Biochemist: Our target is a peptidase S59 domain-containing protein. The site spans strands, loops and a helical stretch, mixing hydrophobic and charged side chains.

The target sequence: MKVRQPIPAGEYWILPSKEDILAMNKDQRKRVTDLIIGRENVGVIRFKHPIDFTGIDLESLLGGLVILESRSATVYPDSFGLKPPPGEGFNVPASISLENSWPRKKTKGKGLSEEEAKRQVANHIERLKSVEGTRFESYNEEDGTWTFSVNHFSTYNQIIYNN

The starting minibinder, 83 residues long: MSEELPAKLSKFMRKLLKNGKRYFKYLKRQAKKSGKISPEEVKEEFLEVMFRFLLRSQESSGASPEDVKLFLILLLEMIAKAQ

Structural biologist: Every structure and binding verdict here is computed, not measured. The binder meets the site with its second and third helices. Mutated residues are always the binder's, and their contact partners the target's.

Biochemist: Take Lys15 to Tyr, Leu16 to Val and Ser60 to Tyr. Lys15 rests on Glu19, Leu16 grazes Leu15, and Ser60 sits against Ala23 and Met24. Where does this design stand relative to the start?

Structural biologist: Far behind, as predicted. No reliable pose emerges, so contacts can't explain the loss.

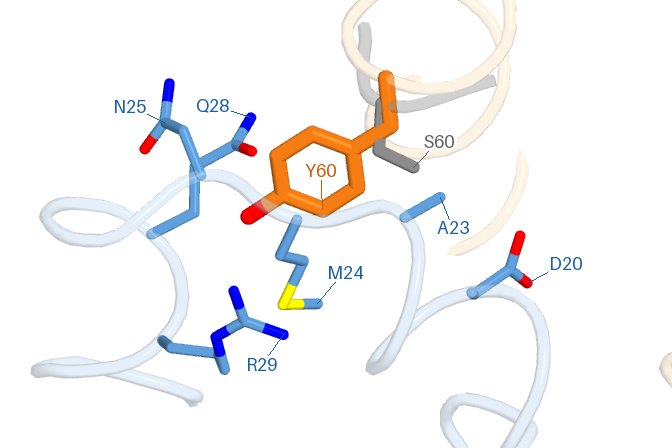
Ser60 to Tyr, overlaid on the earlier pose near target Ala23 and Met24, with the old side chain gray, the new orange and target residues blue. The close-ups each come from a single predicted structure, whose polar contacts are dashed; the text counts only contacts that most of the models share.

Biochemist: In helix 2, Tyr23 lies against Trp13, Leu15 and Ile36, while Tyr26 covers Val44 and Arg46 and hydrogen-bonds to Ser97. Do Tyr23 to Met and Tyr26 to Arg help or hurt?

Structural biologist: They hurt predicted binding badly. The binder docks differently, with Met23 on Gly55 and Arg26 pairing with Asp57. The aromatic rings probably helped anchor it on the strands.

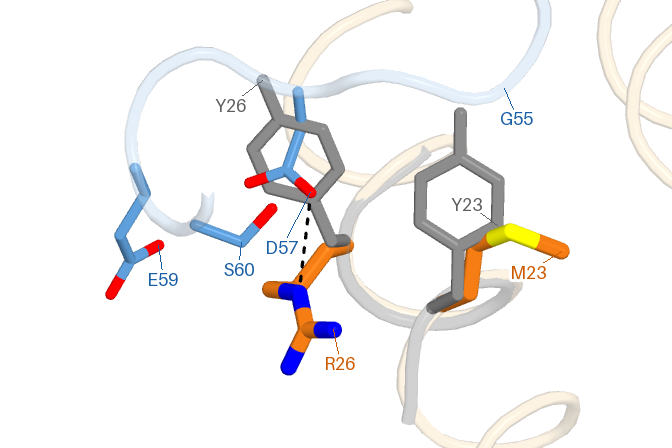
Tyr26 to Arg and Tyr23 to Met near target Gly55 and Asp57, with the old binder overlaid on the new pose.

Biochemist: Any penalty from Glu45 to Gln with Ser60 to Arg, in helix 3? Glu45 forms a salt bridge with Arg46, and Ser60 touches Ala23 and Met24.

Structural biologist: Yes, a predicted penalty. Arg60 adds a salt bridge to Asp20 and reaches Gln28, but Gln45 makes no lasting contact. The new charge pair may not repay the lost one.

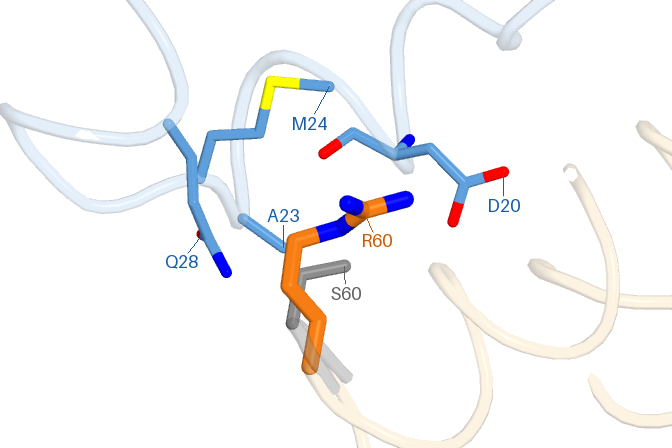
Ser60 to Arg, with target Asp20, Ala23, Met24 and Gln28.

Biochemist: How would you classify Lys11 to Gln, Tyr23 to Met and Ser60 to Asp? Lys11 leans on Glu19, Tyr23 on the Trp13 patch, and Ser60 on Ala23 and Met24.

Structural biologist: Strongly affinity-reducing in the prediction, with no dependable pose. Losing the ring or bringing an acid near target Asp20 could be responsible.

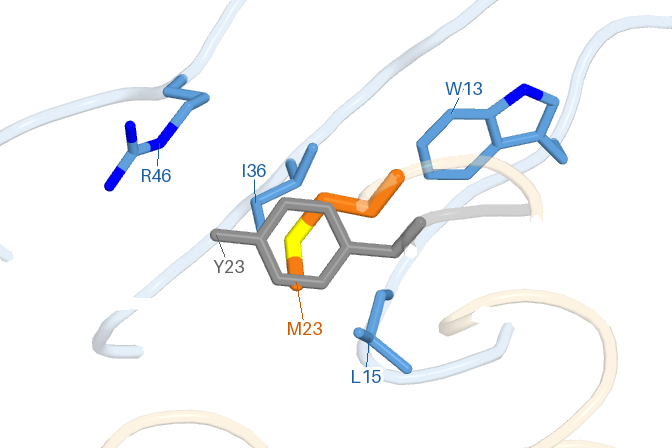
Tyr23 to Met, with target Trp13, Leu15 and Ile36.

Biochemist: Tyr26 to Phe removes the hydroxyl from a residue bonded to Ser97, and Ser60 to Ala removes one beside Ala23 and Met24. Is this design worse than the start?

Structural biologist: No, it is predicted to bind better, and becomes the best design so far. Phe26 keeps Val44 and Ser97, losing the hydrogen bond and Arg46, while Ala60 keeps both neighbours. Either spot may prefer a less polar partner. Both mutations carry forward.

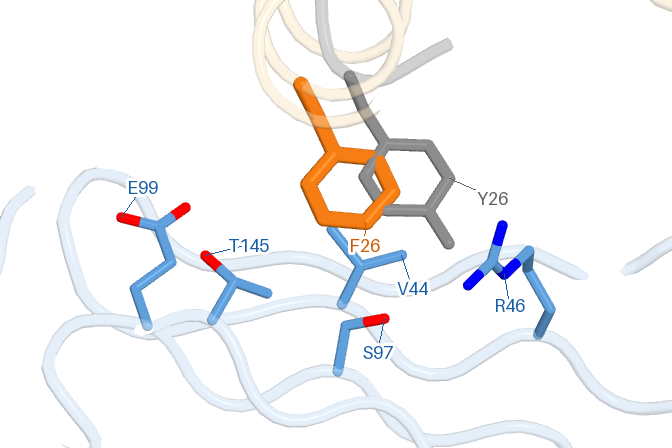
Tyr26 to Phe, with target Val44, Arg46 and Ser97.

Biochemist: Rank Leu27 to Trp, Lys32 to Arg and Phe53 to Ile against that design. Leu27 brushes Arg46, Lys32 has no steady partner, and Phe53 covers Leu15, Pro16, Asp34 and Ile36.

Structural biologist: The best design so far is expected to bind more strongly. Trp27 settles on Arg46 and Arg32 stays free, but Ile53 loses Ile36, and binder Arg56 loses its salt bridge to target Asp34. Helix 3 may sit less snugly.

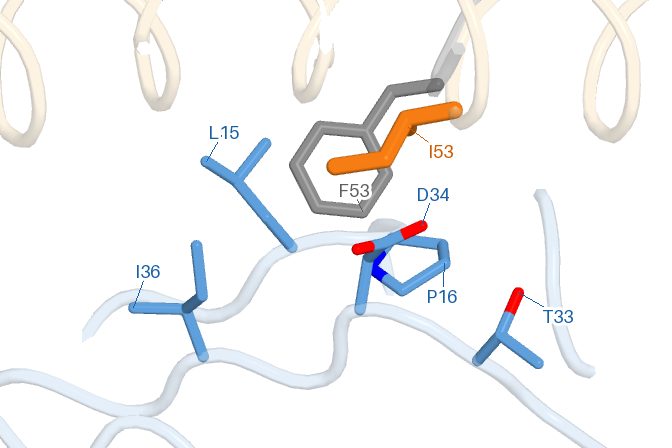
Phe53 to Ile, with target Leu15, Pro16, Asp34 and Ile36.

Biochemist: Where do Lys11 to Ala, Asn19 to Leu and Lys33 to Trp leave us? Lys11 touches Glu19, Asn19 hydrogen-bonds to the Ile14 backbone, and Lys33 skims Asn140 and Glu142.

Structural biologist: Far behind in predicted binding. Ala11 and Leu19 disengage, and Trp33 lands on Trp13, Val44, Ser97 and Glu99 in a shifted pose. Leucine's side chain cannot hydrogen-bond, which may let the helix slip.

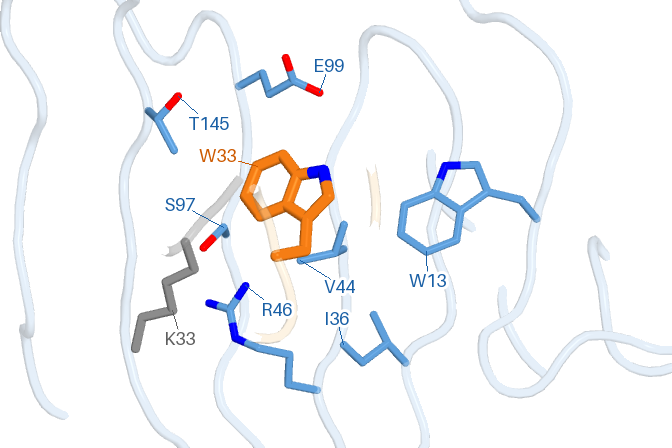
Lys33 to Trp near target Trp13, Val44 and Ser97, with the old binder overlaid on the new pose.

Biochemist: Do Asn19 to Ile, Phe26 to Tyr and Ser61 to Ile help or hurt? Asn19 lies along Trp13, Ile14 and Leu15, Phe26 meets Val44 and Ser97, and Ser61 just reaches Ala23.

Structural biologist: They hurt greatly, by the prediction, and leave no trustworthy pose. Tyrosine is compatible with the starting interface, so I suspect one or both isoleucines.

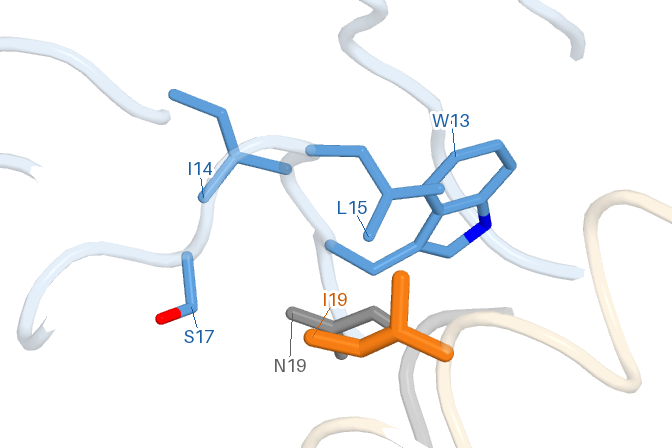
Asn19 to Ile, with target Trp13, Ile14 and Leu15.

Biochemist: Any penalty from Asn19 to Val, Arg29 to Asn and Gln30 to His? Asn19 bonds to Ile14, Arg29 pairs with Glu99, and Gln30 touches Thr145.

Structural biologist: Yes, a large computed penalty. His30 hydrogen-bonds to Asp143 and Thr145, but Asn29 only grazes Asp143, and Val19 keeps just Trp13 and Leu15. The lost backbone bond and salt bridge likely outweigh the gains.

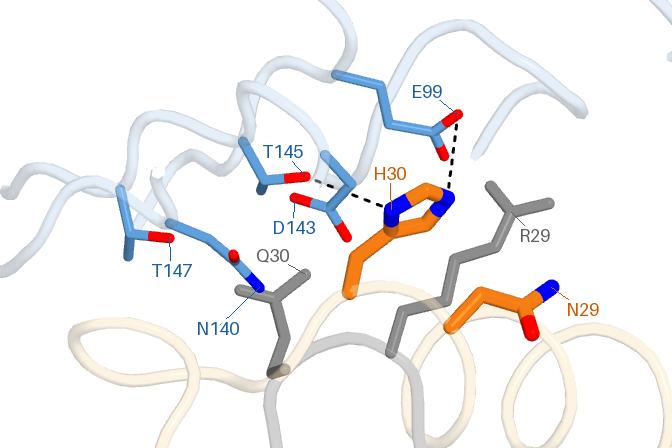
Gln30 to His and Arg29 to Asn, with target Glu99, Asp143 and Thr145.

Biochemist: Classify Lys32 to Arg with Ser61 to Ile. Lys32 lacks a regular partner, and Ser61 hardly meets Ala23.

Structural biologist: Sharply affinity-reducing, as modelled. Arg32 brushes Glu142 and Ile61 brushes Ala23, which explains little. Binder Phe12 loses Ala23 and binder Ala60 loses Met24, so the branched isoleucine may disturb nearby packing.

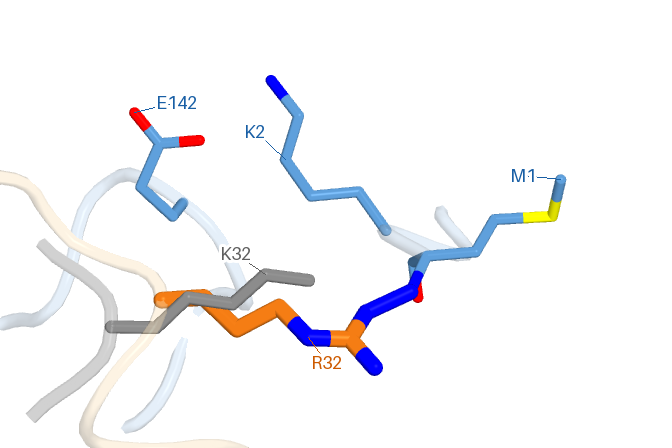
Lys32 to Arg, with target Met1, Lys2 and Glu142.

Biochemist: Is a design with Phe12 to Val, Leu16 to Phe and Arg22 to Glu worse? Phe12 spans Glu19, Asp20 and Ala23, Leu16 grazes Leu15, and Arg22 rests on Trp13 while pairing with Glu11 and Glu40.

Structural biologist: Yes, its predicted binding is far worse. Phe16 presses on Leu15, but Val12 retains only Glu19, and Glu22 sits close to Glu40. Reduced coverage and charge repulsion are plausible causes.

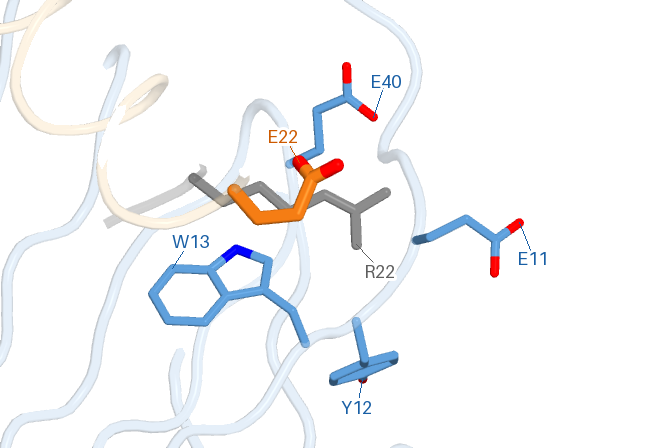
Arg22 to Glu, with target Glu11, Trp13 and Glu40.

Biochemist: Rank Lys15 to Tyr with Tyr23 to Phe. Lys15 lies against Glu19, and Tyr23 against Trp13, Leu15 and Ile36.

Structural biologist: The best design so far is predicted to bind much more strongly. With no convincing pose, I can only guess that the lysine's charge or the tyrosine's hydroxyl matters.

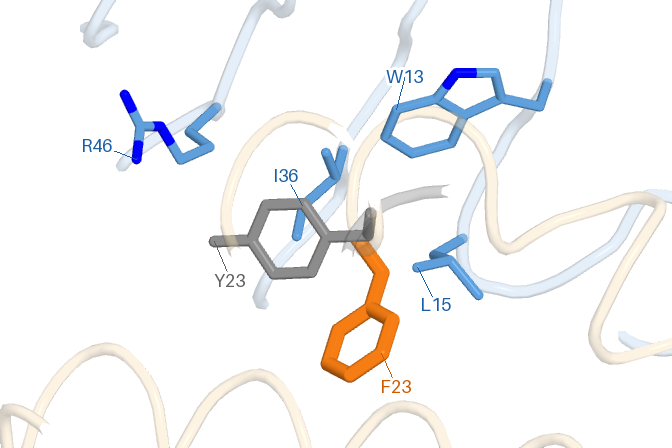
Tyr23 to Phe, overlaid on the earlier pose near target Trp13, Leu15, Ile36 and Arg46.

Biochemist: Where does a design with Leu16 to Ile, Lys32 to Asn and Ala60 to Val stand? Leu16 skims Leu15, Lys32 is unengaged, and Ala60 meets Ala23 and Met24.

Structural biologist: About level in predicted binding, so it isn't kept. Ile16 and Asn32 make only glancing contacts, and Val60 adds Asp20. These modest changes in size seem tolerated.

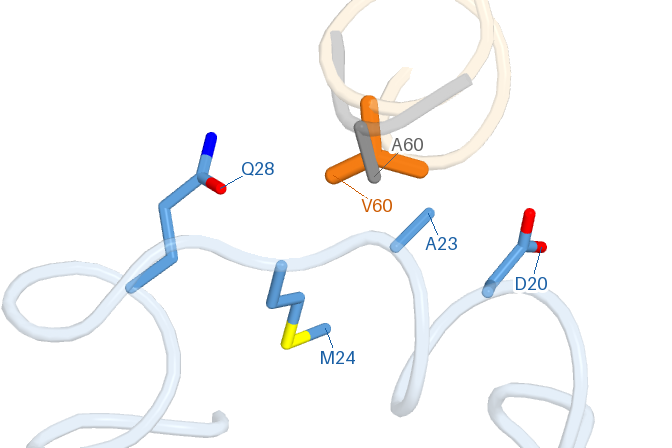
Ala60 to Val, with target Asp20, Ala23 and Met24.

Biochemist: Do Arg22 to Ala, Lys33 to Thr and Phe53 to Leu help or hurt? Arg22 pairs with Glu11 and Glu40, Lys33 brushes Asn140 and Glu142, and Phe53 covers Leu15, Pro16, Asp34 and Ile36.

Structural biologist: They help predicted binding, and all carry forward. Ala22 keeps Trp13, Thr33 hydrogen-bonds to Asn140 and rests on Glu142, and Leu53 keeps Leu15 and Pro16. The arginine's salt bridges appear dispensable, and short, polar threonine may fit its spot better, though no mutation earns sole credit.

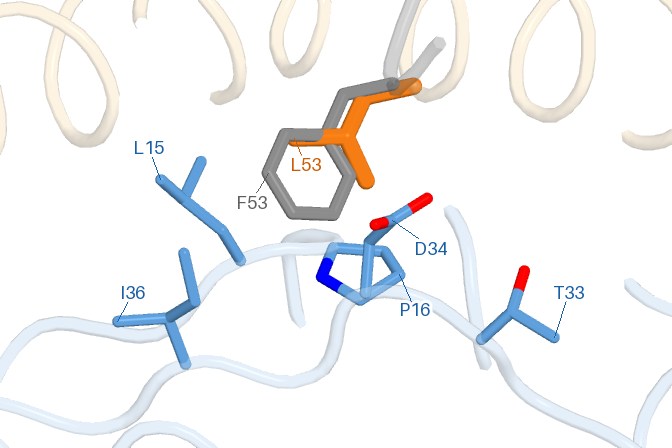
Phe53 to Leu, with target Leu15, Pro16 and Ile36.

Biochemist: Any penalty from Phe26 to Trp with Glu77 to Asp? Phe26 now touches Val44, Ser97 and Glu99, while Glu77, in helix 4, has no stable contact.

Structural biologist: None predicted, and no bonus either, so neither is kept. Asp77 stays free. Trp26 reaches Arg46 and hydrogen-bonds to Glu99, but binder Gln30 loses its bonds to Asp143 and Thr145, perhaps an even trade.

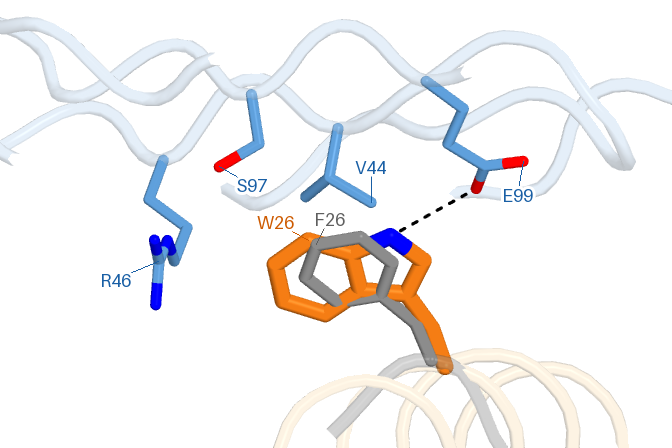
Phe26 to Trp, with target Val44, Arg46, Ser97 and Glu99.

Biochemist: Which design is best overall?

Structural biologist: The one combining Arg22 to Ala, Tyr26 to Phe, Lys33 to Thr, Phe53 to Leu and Ser60 to Ala. It is predicted to bind far better than the start, with a confidently modelled interface.

Its sequence: MSEELPAKLSKFMRKLLKNGKAYFKFLKRQAKTSGKISPEEVKEEFLEVMFRLLLRSQEASGASPEDVKLFLILLLEMIAKAQ

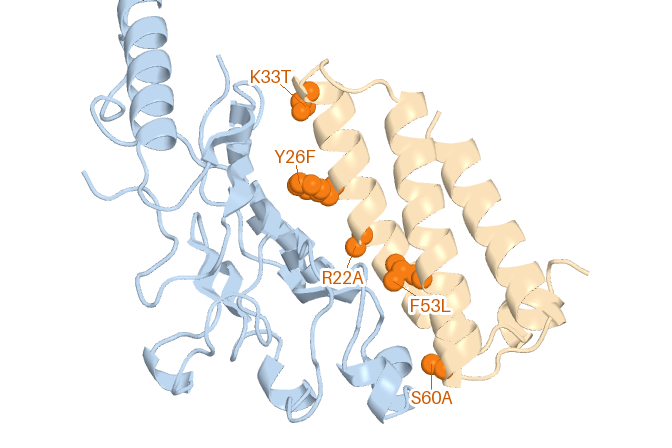
The final complex, with the target pale blue, the binder pale orange and side chains that differ from the start as orange spheres.

Biochemist: What does this target want from a binder?

Structural biologist: The predictions favor a helix laid across the target's strands, with Asn19 bonding to the target's Ile14 backbone, Tyr23 covering target Trp13, Leu15 and Ile36, and an aromatic ring at 26 over target Val44. Binder Lys11, Phe12 and Lys15 gather around target Glu19. At the other end, binder Arg29 pairs with target Glu99, while Gln30 and Thr33 supply hydrogen bonds.

On helix 3, they favor leucine at 53, Arg52 and Arg56 facing target Asp34, Ser57 bonding to target Asp20, and a small nonpolar residue at 60.

Because the mutations come in groups, the warnings are inferences: avoid hydrophobic replacements for binder Asn19, replacing Lys15 or Tyr23, shrinking Phe12, an acid at 22, large or charged residues at 60, and isoleucine at 61.